The target is a solute-binding protein family 3/N-terminal domain-containing protein from Agarivorans.

Target sequence: MATLKASCLSASLALSLPAQGVELVFNTYLDPPYVIQDQRELAGVNIEVYELLKKHSNLDISIRLLPLKRAYLMALESPNNCVFAIERSQARESSFTWISPMYISRYAIYQPQQSFTPLSSVADLQQLKIGSYLGSGIGEYLESLGVEVDLAKTNLNSAKKLQRQRTQAWASDILSSAYVHYHYSLGIQKQGFDFYSSLRAIACNKDSDAGALQKLQTSLNQLQKSGKISKILASYEQQYQVDLGL

Starting nanobody, numbered sequentially along the chain: EVQLVESGGGVVQPGRSLRLSCAASGFTSSNYTMHWVRQAPGKGLEWIGNINAVDIKRYNPSLKSLVTISRDDSTNTLYLQMNSLRAEDTAIYYCARPRPGYGFNNPDGFDSWGKGTLVTVSS

A model of the two together, with the target as the first chain:
């Protein structure tokens, strides 16, 4: 019965904030070390940026973990829902109101450690089956070039597919590859073939509250100007001993 | 070499307050999420809270009203303020630097620990 779904009861839960304004929902996805789940807690670059944005903006924001494609669909279909920290691209531009940029991600193509032939150009990719993950902008980009792409559920699963020889190379941002190298012995090159960069941004439903989105953009701009976003990224550069080129 | 040295422990009466210090050397602690952890006699490690590189703080919900974490970047020193101390707060208190990619409830998630400072709450 539809009456059970009119559960105004959830809005009146004892732990609800009194006198709530417009709530924004950030839909995010597992993407270590940007988003890591440990038991019931979220951590990582994106979680630290979220907490900083929430504090600075004074907006009523919550964050929710979903598979990337579902997070993307929530932002397409539901007002006041955003997908957090996705790649901004021309193909996606008209679908959302963008709060941008959060930061820049650099990408490389990685082969097994004992690979046979080094990659030297984008043309070399045409003969390879390259791993990425469902909903990734890098996966979409490679497909637009005519490259055969295998889309795993997560970026880590894609790296594991390379180890199992289900693919011939792995397309990943540099920080994710450093995480995989640090935590796993998958026999994958530490340095890959650099070829692509994208902006990471917050993509919000186009029917979302304009005042809330403008406050969110203002907060992001001020946090960028003050260097706080860069400081979060620098802490992960130090922890993983990696140069993100930022 | 990375070192963490806690100080400020001792014997205190219930209801009193105490401030612990953690002096860091060999790294810039303000570039890390730094943690406080304690171990009561005969018990496992209990996470108290942390402070990240941009001063966002998280606390164990059971301790949130009793503790405050702060940091002085000019002295590379982390602080734990504890209020309204109880006998059950008797423990060795440690500061710790996290191992990347681990959460706060995993003791393997820290790559550097201090030697600890003992706090005894007794009348």
């Amino acid at each position: 019965m539809a009456t059970l779904k009119a559960s105004c009861l959830s809005a009146s839960l004892a732990l609800s904030l009194p006198a709530q304004g417009v709530e924004l929902v950030f839909n995010t996805y597992l993407d270590p070390p940007y988003v890591i789940q440990d038991q019931r807690e979220l951590a990582g670059v994106n979680i630290e940026v979220y907490e900083l944005l929430k504090k600075h903006s004074n907006l009523d924001i919550s964050i929710r973990l979903l598979p990337l494609k579902r997070a993307y669909l929530m932002a397409l279909e539901s007002p006041n829902n955003c997908v957090f920290a996705i790649e901004r691209s021309q193909a996606r531009e008209s679908s959302f109101t963008w709060i941008s940029p959060m930061y820049i991600s650099r990408y490389a193509i990685y082969q097994p450690q004992q690979s046979f032939t080094p990659l030297s150009s984008v043309a070399d990719l045409q003969q390879l089956k390259i791993g990425s993950y469902l909903g990734s902008g890098i996966g979409e980009y490679l497909e637009s070039l005519g490259v055969e792409v295998d889309l795993a559920k997560t970026n880590l699963n894609s790296a594991k597919k390379l180890q199992r020889q289900r693919t011939q190379a792995w397309a990943s941002d540099i920080l994710s590859s450093a995480y995989v190298h640090y935590h796993y012995s998958l026999g994958i090159q530490k340095q890959g073939f650099d070829f692509y960069s994208s902006l990471r941004a917050i993509a919000c439903n186009k029917d979302s509250d304009a005042g809330a989105l403008q406050k969110l953009q203002t907060s992001l701009n001020q946090l960028q100007k003050s260097g706080k976003i860069s400081k979060i990224l620098a802490s992960y550069e130090q922890q993983y001993q990696v140069d993100l080129g930022l | 070499e990375v070192q963490l040295v806690e100080s400020g422990g001792g014997v205190v009466q219930p209801g009193r307050s105490l401030r612990l210090s953690c002096a860091a050397s060999g790294f810039t602690s303000s570039n890390y999420t730094m943690h406080w952890v304690r171990q009561a006699p005969g018990k496992g490690l209990e996470w108290i809270g942390n402070i990240n590189a941009v001063d966002i703080k998280r606390y164990n919900p059971s301790l949130k009203s009793l503790v405050t974490i702060s940091r002085d970047d000019s002295t590379n020193t982390l602080y734990l303020q504890m209020n309204s101390l109880r006998a059950e707060d008797t423990a060795i208190y440690y500061c710790a630097r996290p191992r990347p990619g681990y959460g706060f409830n995993n003791p393997d998630g820290f790559d550097s620990w201090g030697k600890g400072t003992l706090v005894t709450v007794s009348s």

All structures and binding effects described here are computed rather than measured, and may be mistaken.

## Variant 1: asparagine at 58

Mutating R to N at position 58 is predicted to leave the nanobody a weaker binder. In the starting design, which is the first template, this CDR2 arginine forms a salt bridge with target E51 and a hydrogen bond to the backbone of target L42. The variant has no reliably modelled binding mode. Asparagine is shorter and uncharged, so it probably gives up support that this template depends on. The template keeps R58.

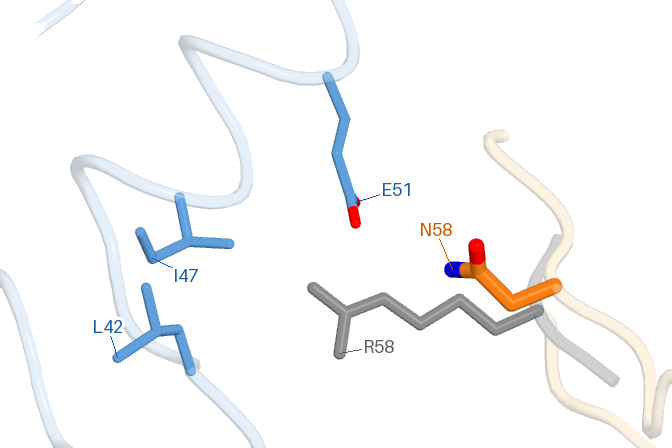
R to N at position 58 near target L42, I47 and E51, with the old side chain gray, the new one orange and target residues blue. Throughout, dashed lines are the polar contacts of just the one model drawn; the text follows the consensus of the predictions, so the two can differ.

## Variant 2: phenylalanine at 101

Changing G to F at position 101, in CDR3, leaves predicted binding about the same. The glycine backbone hydrogen-bonds to target Y240, whereas the phenylalanine rests against target I36 and D38. Binder Y32 also loses its contact with target Q239, and binder P100 its backbone hydrogen bond to target H183. The new packing seems only to offset these losses, and the template is unchanged.

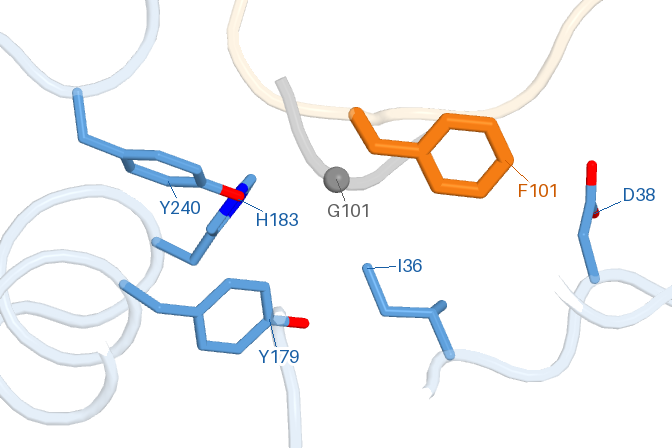
G to F at position 101, with target I36, D38, Y179, H183 and Y240.

## Variant 3: aspartate at 31, lysine at 99

Introducing N to D at position 31 together with R to K at position 99 lowers the expected affinity. In the template, N31 of CDR1 lies against target Q238, and R99 of CDR3 only grazes target Y182. The variant cannot be placed on the target with confidence, so its contacts offer no explanation, and neither mutation can be blamed separately. Both are set aside.

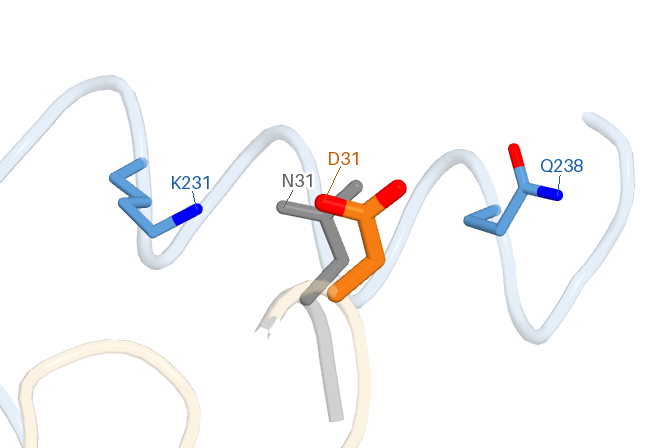
N to D at position 31, with target K231 and Q238.

## Variant 4: serine at 58

The mutation R to S at position 58 makes for a weaker predicted binder. Serine has neither the charge for the salt bridge with target E51 nor the length with which arginine reaches the backbone of target L42. No dependable complex emerges, but the result suggests again that a small polar group is not enough here in this template. R58 stays.

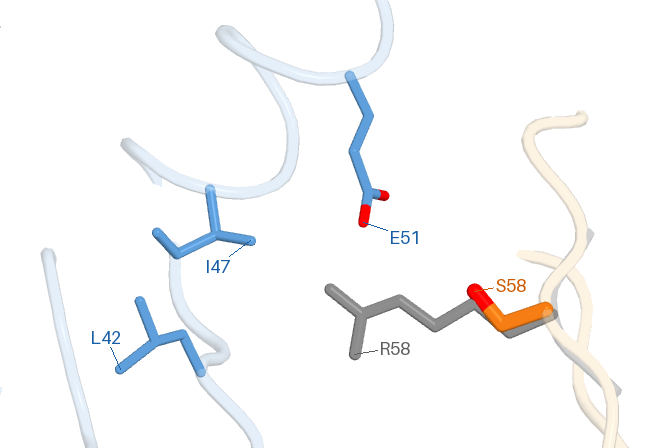
R to S at position 58, with target L42, I47 and E51.

## Variant 5: phenylalanine at 31

Changing N to F at position 31 strengthens predicted binding to the target. Where the asparagine meets only target Q238, the phenylalanine lies along target K231, A234, S235 and Q238, on successive turns of a helix. The small alanine and serine plausibly leave room for a flat ring, while the carbon stems of lysine and glutamine provide nonpolar surface at either end. This variant becomes the template.

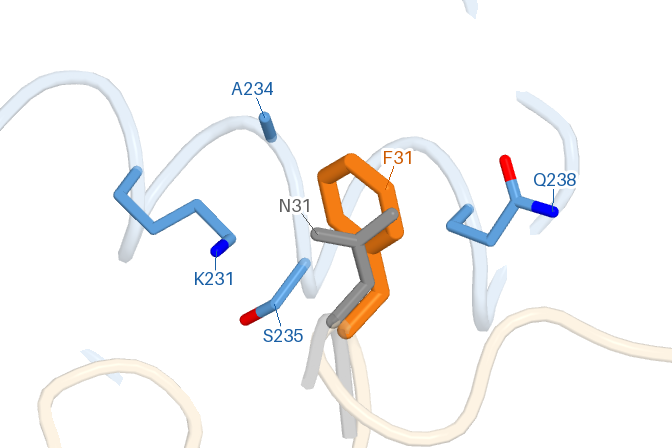
N to F at position 31, with target K231, A234, S235 and Q238.

## Variant 6: phenylalanine at 52

Introducing N to F at position 52 sharply decreases the computed affinity. In the template, this CDR2 asparagine hydrogen-bonds to target E48, and with phenylalanine there is no trustworthy pose. A large nonpolar ring probably fits poorly beside the carboxylate, which it could screen from water without offering a polar partner. The template retains N52.

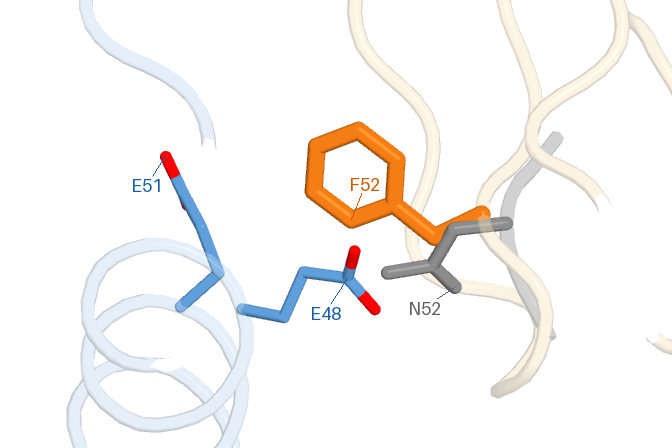
N to F at position 52, with target E48 and E51.

## Variant 7: glutamate at 99

Mutating R to E at position 99 is predicted to leave the nanobody a stronger binder. Direct contacts do not explain this, since the arginine merely brushes target Y182 and the glutamate is just as marginal against target H183.

The larger changes occur elsewhere. The backbones of binder F31 and G101 gain hydrogen bonds to target Q239, and that of binder P100 gains one to target Y240. Meanwhile, the hydrogen bonds from binder N52 to target E48 and from the binder G103 backbone to target D38 disappear. The charge reversal may act indirectly, by letting the loops settle differently against the target helix. E99 is carried forward.

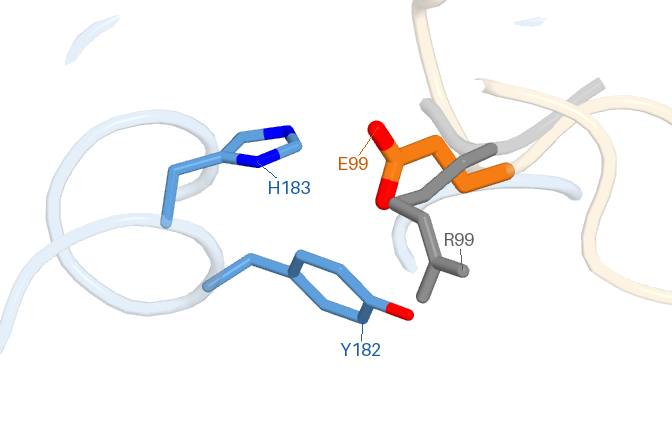
R to E at position 99, with target Y182 and H183.

## Variant 8: leucine at 58

Changing R to L at position 58 greatly weakens modelled binding. The template's arginine still forms its salt bridge with target E51, while the variant finds no convincing position on the target. Leucine can offer the glutamate neither a charge nor a side-chain hydrogen bond, which is a likely reason for the loss. The mutation is not kept.

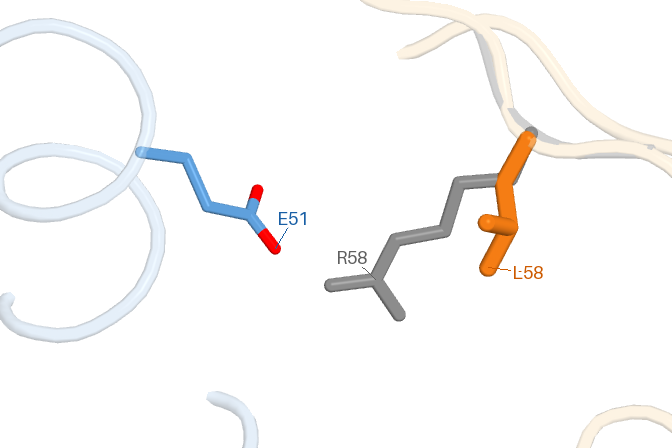
R to L at position 58, with the variant laid onto the template's pose beside target E51.

## Variant 9: arginine at 105

Introducing N to R at position 105 increases the predicted affinity. This CDR3 asparagine has no lasting contact with the target, but the arginine forms a salt bridge with E41, on a target strand. Its length and positive charge appear to bring an acidic group within reach without costing other contacts. R105 joins F31 and E99 in the template.

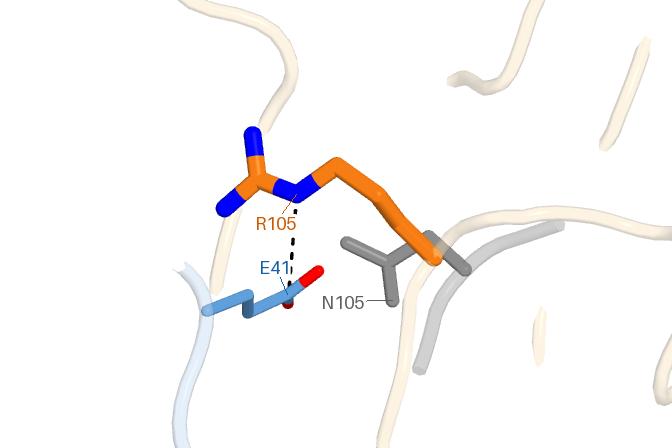
N to R at position 105, with target E41.

## Variant 10: asparagine at 58, tyrosine at 109

Together, R to N at position 58 and G to Y at position 109 yield a stronger predicted binder. At position 58, the salt bridge with target E51 becomes a hydrogen bond. At position 109 in CDR3, where glycine makes no consistent contact, tyrosine both leans on target D38 and hydrogen-bonds to it. Binder Y102 also gains packing against target I36 and Y179, and a hydrogen bond to the latter.

Asparagine at 58 is unfavorable by itself in variant 1, so a more extensive CDR3 interface may be making the salt bridge dispensable. However, the templates differ and Y109 is not tested alone, so the gain belongs to the pair. Both mutations enter the template.

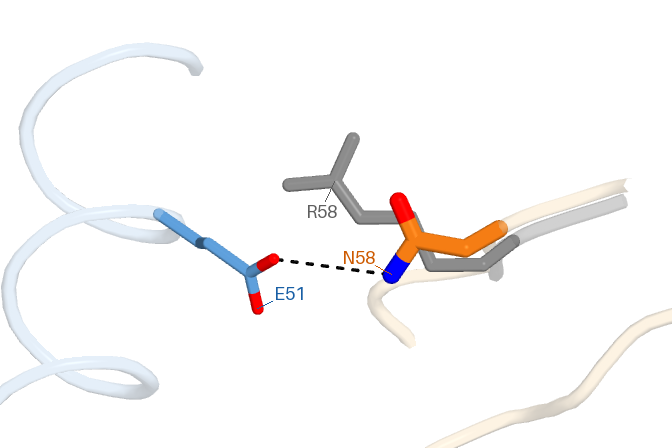
R to N at position 58, with target E51.

## Variant 11: proline at 101

Changing G to P at position 101 is expected to weaken binding severely. Proline fits against target I36, Y179 and Y236, but the glycine's backbone hydrogen bond to target Q239 is gone. So are the backbone hydrogen bonds from binder F31 to target Q239 and from binder P100 to target Y240, while binder Y102 trades target I36 for Y236. Proline lacks an amide hydrogen and restricts the backbone, so it probably disturbs the loop shape that supports these bonds. The template keeps G101.

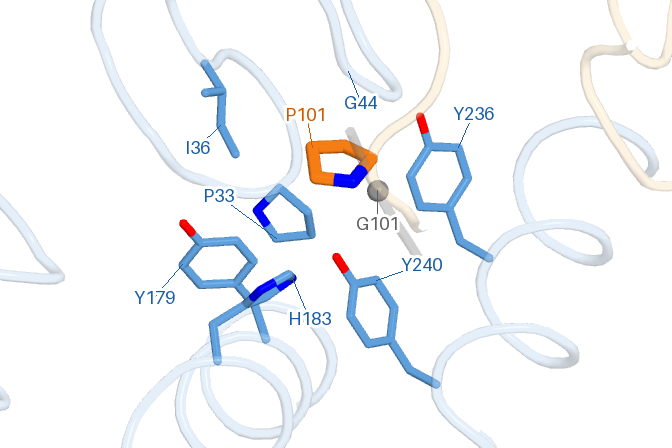
G to P at position 101, with target residues including I36, Y179, Y236 and Y240.

## Variant 12: methionine at 101

Introducing G to M at position 101 causes a large drop in computed affinity. Methionine preserves the backbone hydrogen bond to target Q239 and adds contacts with target P33, Y236 and Y240. Its neighbor, binder P100, nevertheless loses its backbone hydrogen bonds to target H183 and Y240.

Bulk alone is an incomplete explanation, because phenylalanine is tolerated here in the starting design. Proline and methionine both break the bond from binder P100 to target Y240, which that design lacks, so the present loop arrangement may depend more on glycine. The template is unchanged.

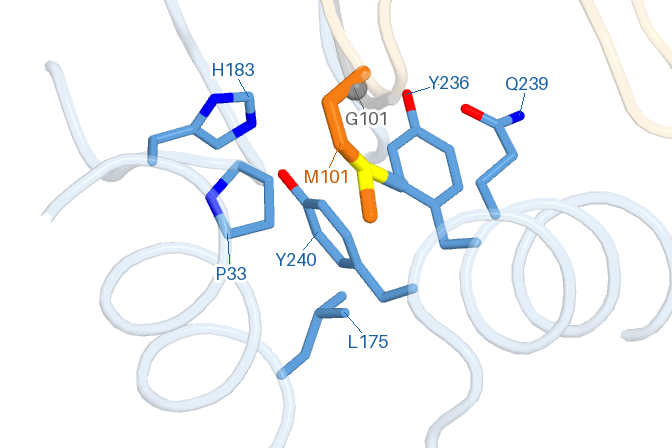
G to M at position 101, with target residues including P33, H183, Y236, Q239 and Y240.

## Variant 13: aspartate at 52

Mutating N to D at position 52 leaves a weaker binder in the prediction. In this template the asparagine only skims target E48 and E51. Aspartate has nearly the same shape but puts a negative charge close to target E48, and binder I56 loses its contact with target E51. Repulsion is the likely cause, which illustrates how charge can matter even where contact is light. N52 remains.

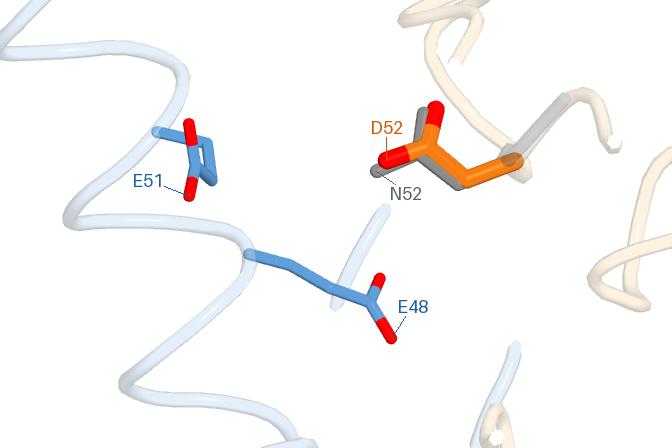
N to D at position 52, with target E48 and E51.

## Variant 14: asparagine at 104

Changing F to N at position 104 weakens predicted binding. This CDR3 phenylalanine spreads across the target strands, touching I36, Q37, D38, E41, L42 and A43, of which asparagine reaches only D38. Binder N52 gains packing and a hydrogen bond with target E48, but binder F31 parts from target A234. A small amide apparently cannot replace the broad surface of the ring, and the template keeps F104.

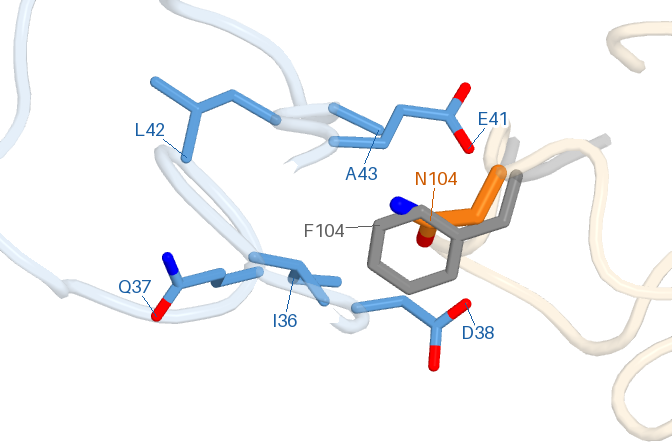
F to N at position 104, with target I36, Q37, D38, E41, L42 and A43.

## Variant 15: glutamate at 53

Introducing A to E at position 53 greatly decreases the expected affinity. The CDR2 alanine makes only glancing contact with target K231 and S235, and the variant's placement is too uncertain to interpret. Glutamate may be too large for the space, or may bring its charge too near target E48. The template retains A53.

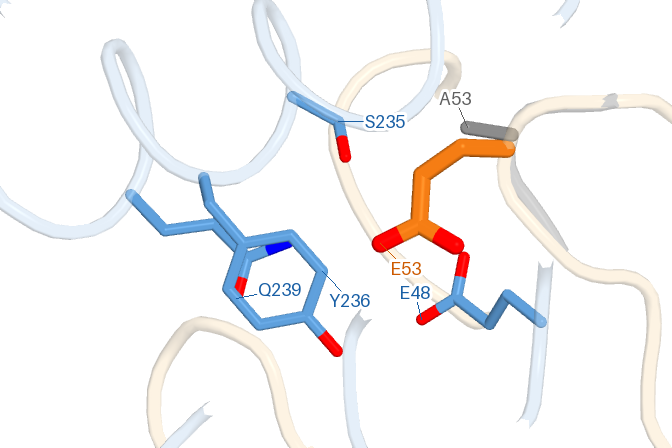
A to E at position 53, with the variant laid onto the template's pose near target E48, S235, Y236 and Q239.

## What the target asks of a binder

The best design is variant 10, which is predicted to bind far better than the start and has a confidently modelled interface. It differs from the start by F31, N58, E99, R105 and Y109.

Its sequence is: EVQLVESGGGVVQPGRSLRLSCAASGFTSSFYTMHWVRQAPGKGLEWIGNINAVDIKNYNPSLKSLVTISRDDSTNTLYLQMNSLRAEDTAIYYCARPEPGYGFRNPDYFDSWGKGTLVTVSS

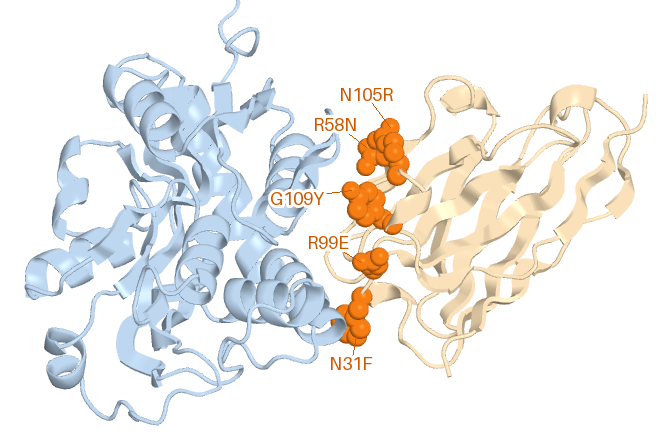
The final complex, with the target pale blue, the binder pale orange and the side chains that differ from the start as orange spheres.

The predictions favor aromatic side chains over broad patches of the target: binder F31 along the helix from A234 to Q238, and binder F104 across the strands from I36 to A43. They also favor partners for the acidic residues of those strands, with a long cation at binder position 105 for target E41. Binder N106 and Y109 hydrogen-bond to target D38, although Y109 is supported only in combination with N58. Further packing comes from binder Y32, V54, I56 and Y102, none of which is varied here.

In the middle of CDR3, the predictions favor keeping P100 and G101, whose backbones bond to target H183, Q239 and Y240. Extra side-chain contact at binder position 101 brings no net gain in any variant. At binder position 99, glutamate is preferred to arginine, apparently for indirect reasons.

In CDR2, they favor a small residue at 53, a neutral amide at 52, and a polar partner for target E51 at 58, either arginine or, alongside Y109, asparagine. The substitutions to avoid are acidic residues at 52 or 53, bulky nonpolar residues at 52 or 58, and those that buy new packing at the cost of the backbone hydrogen bonds around binder P100 and G101.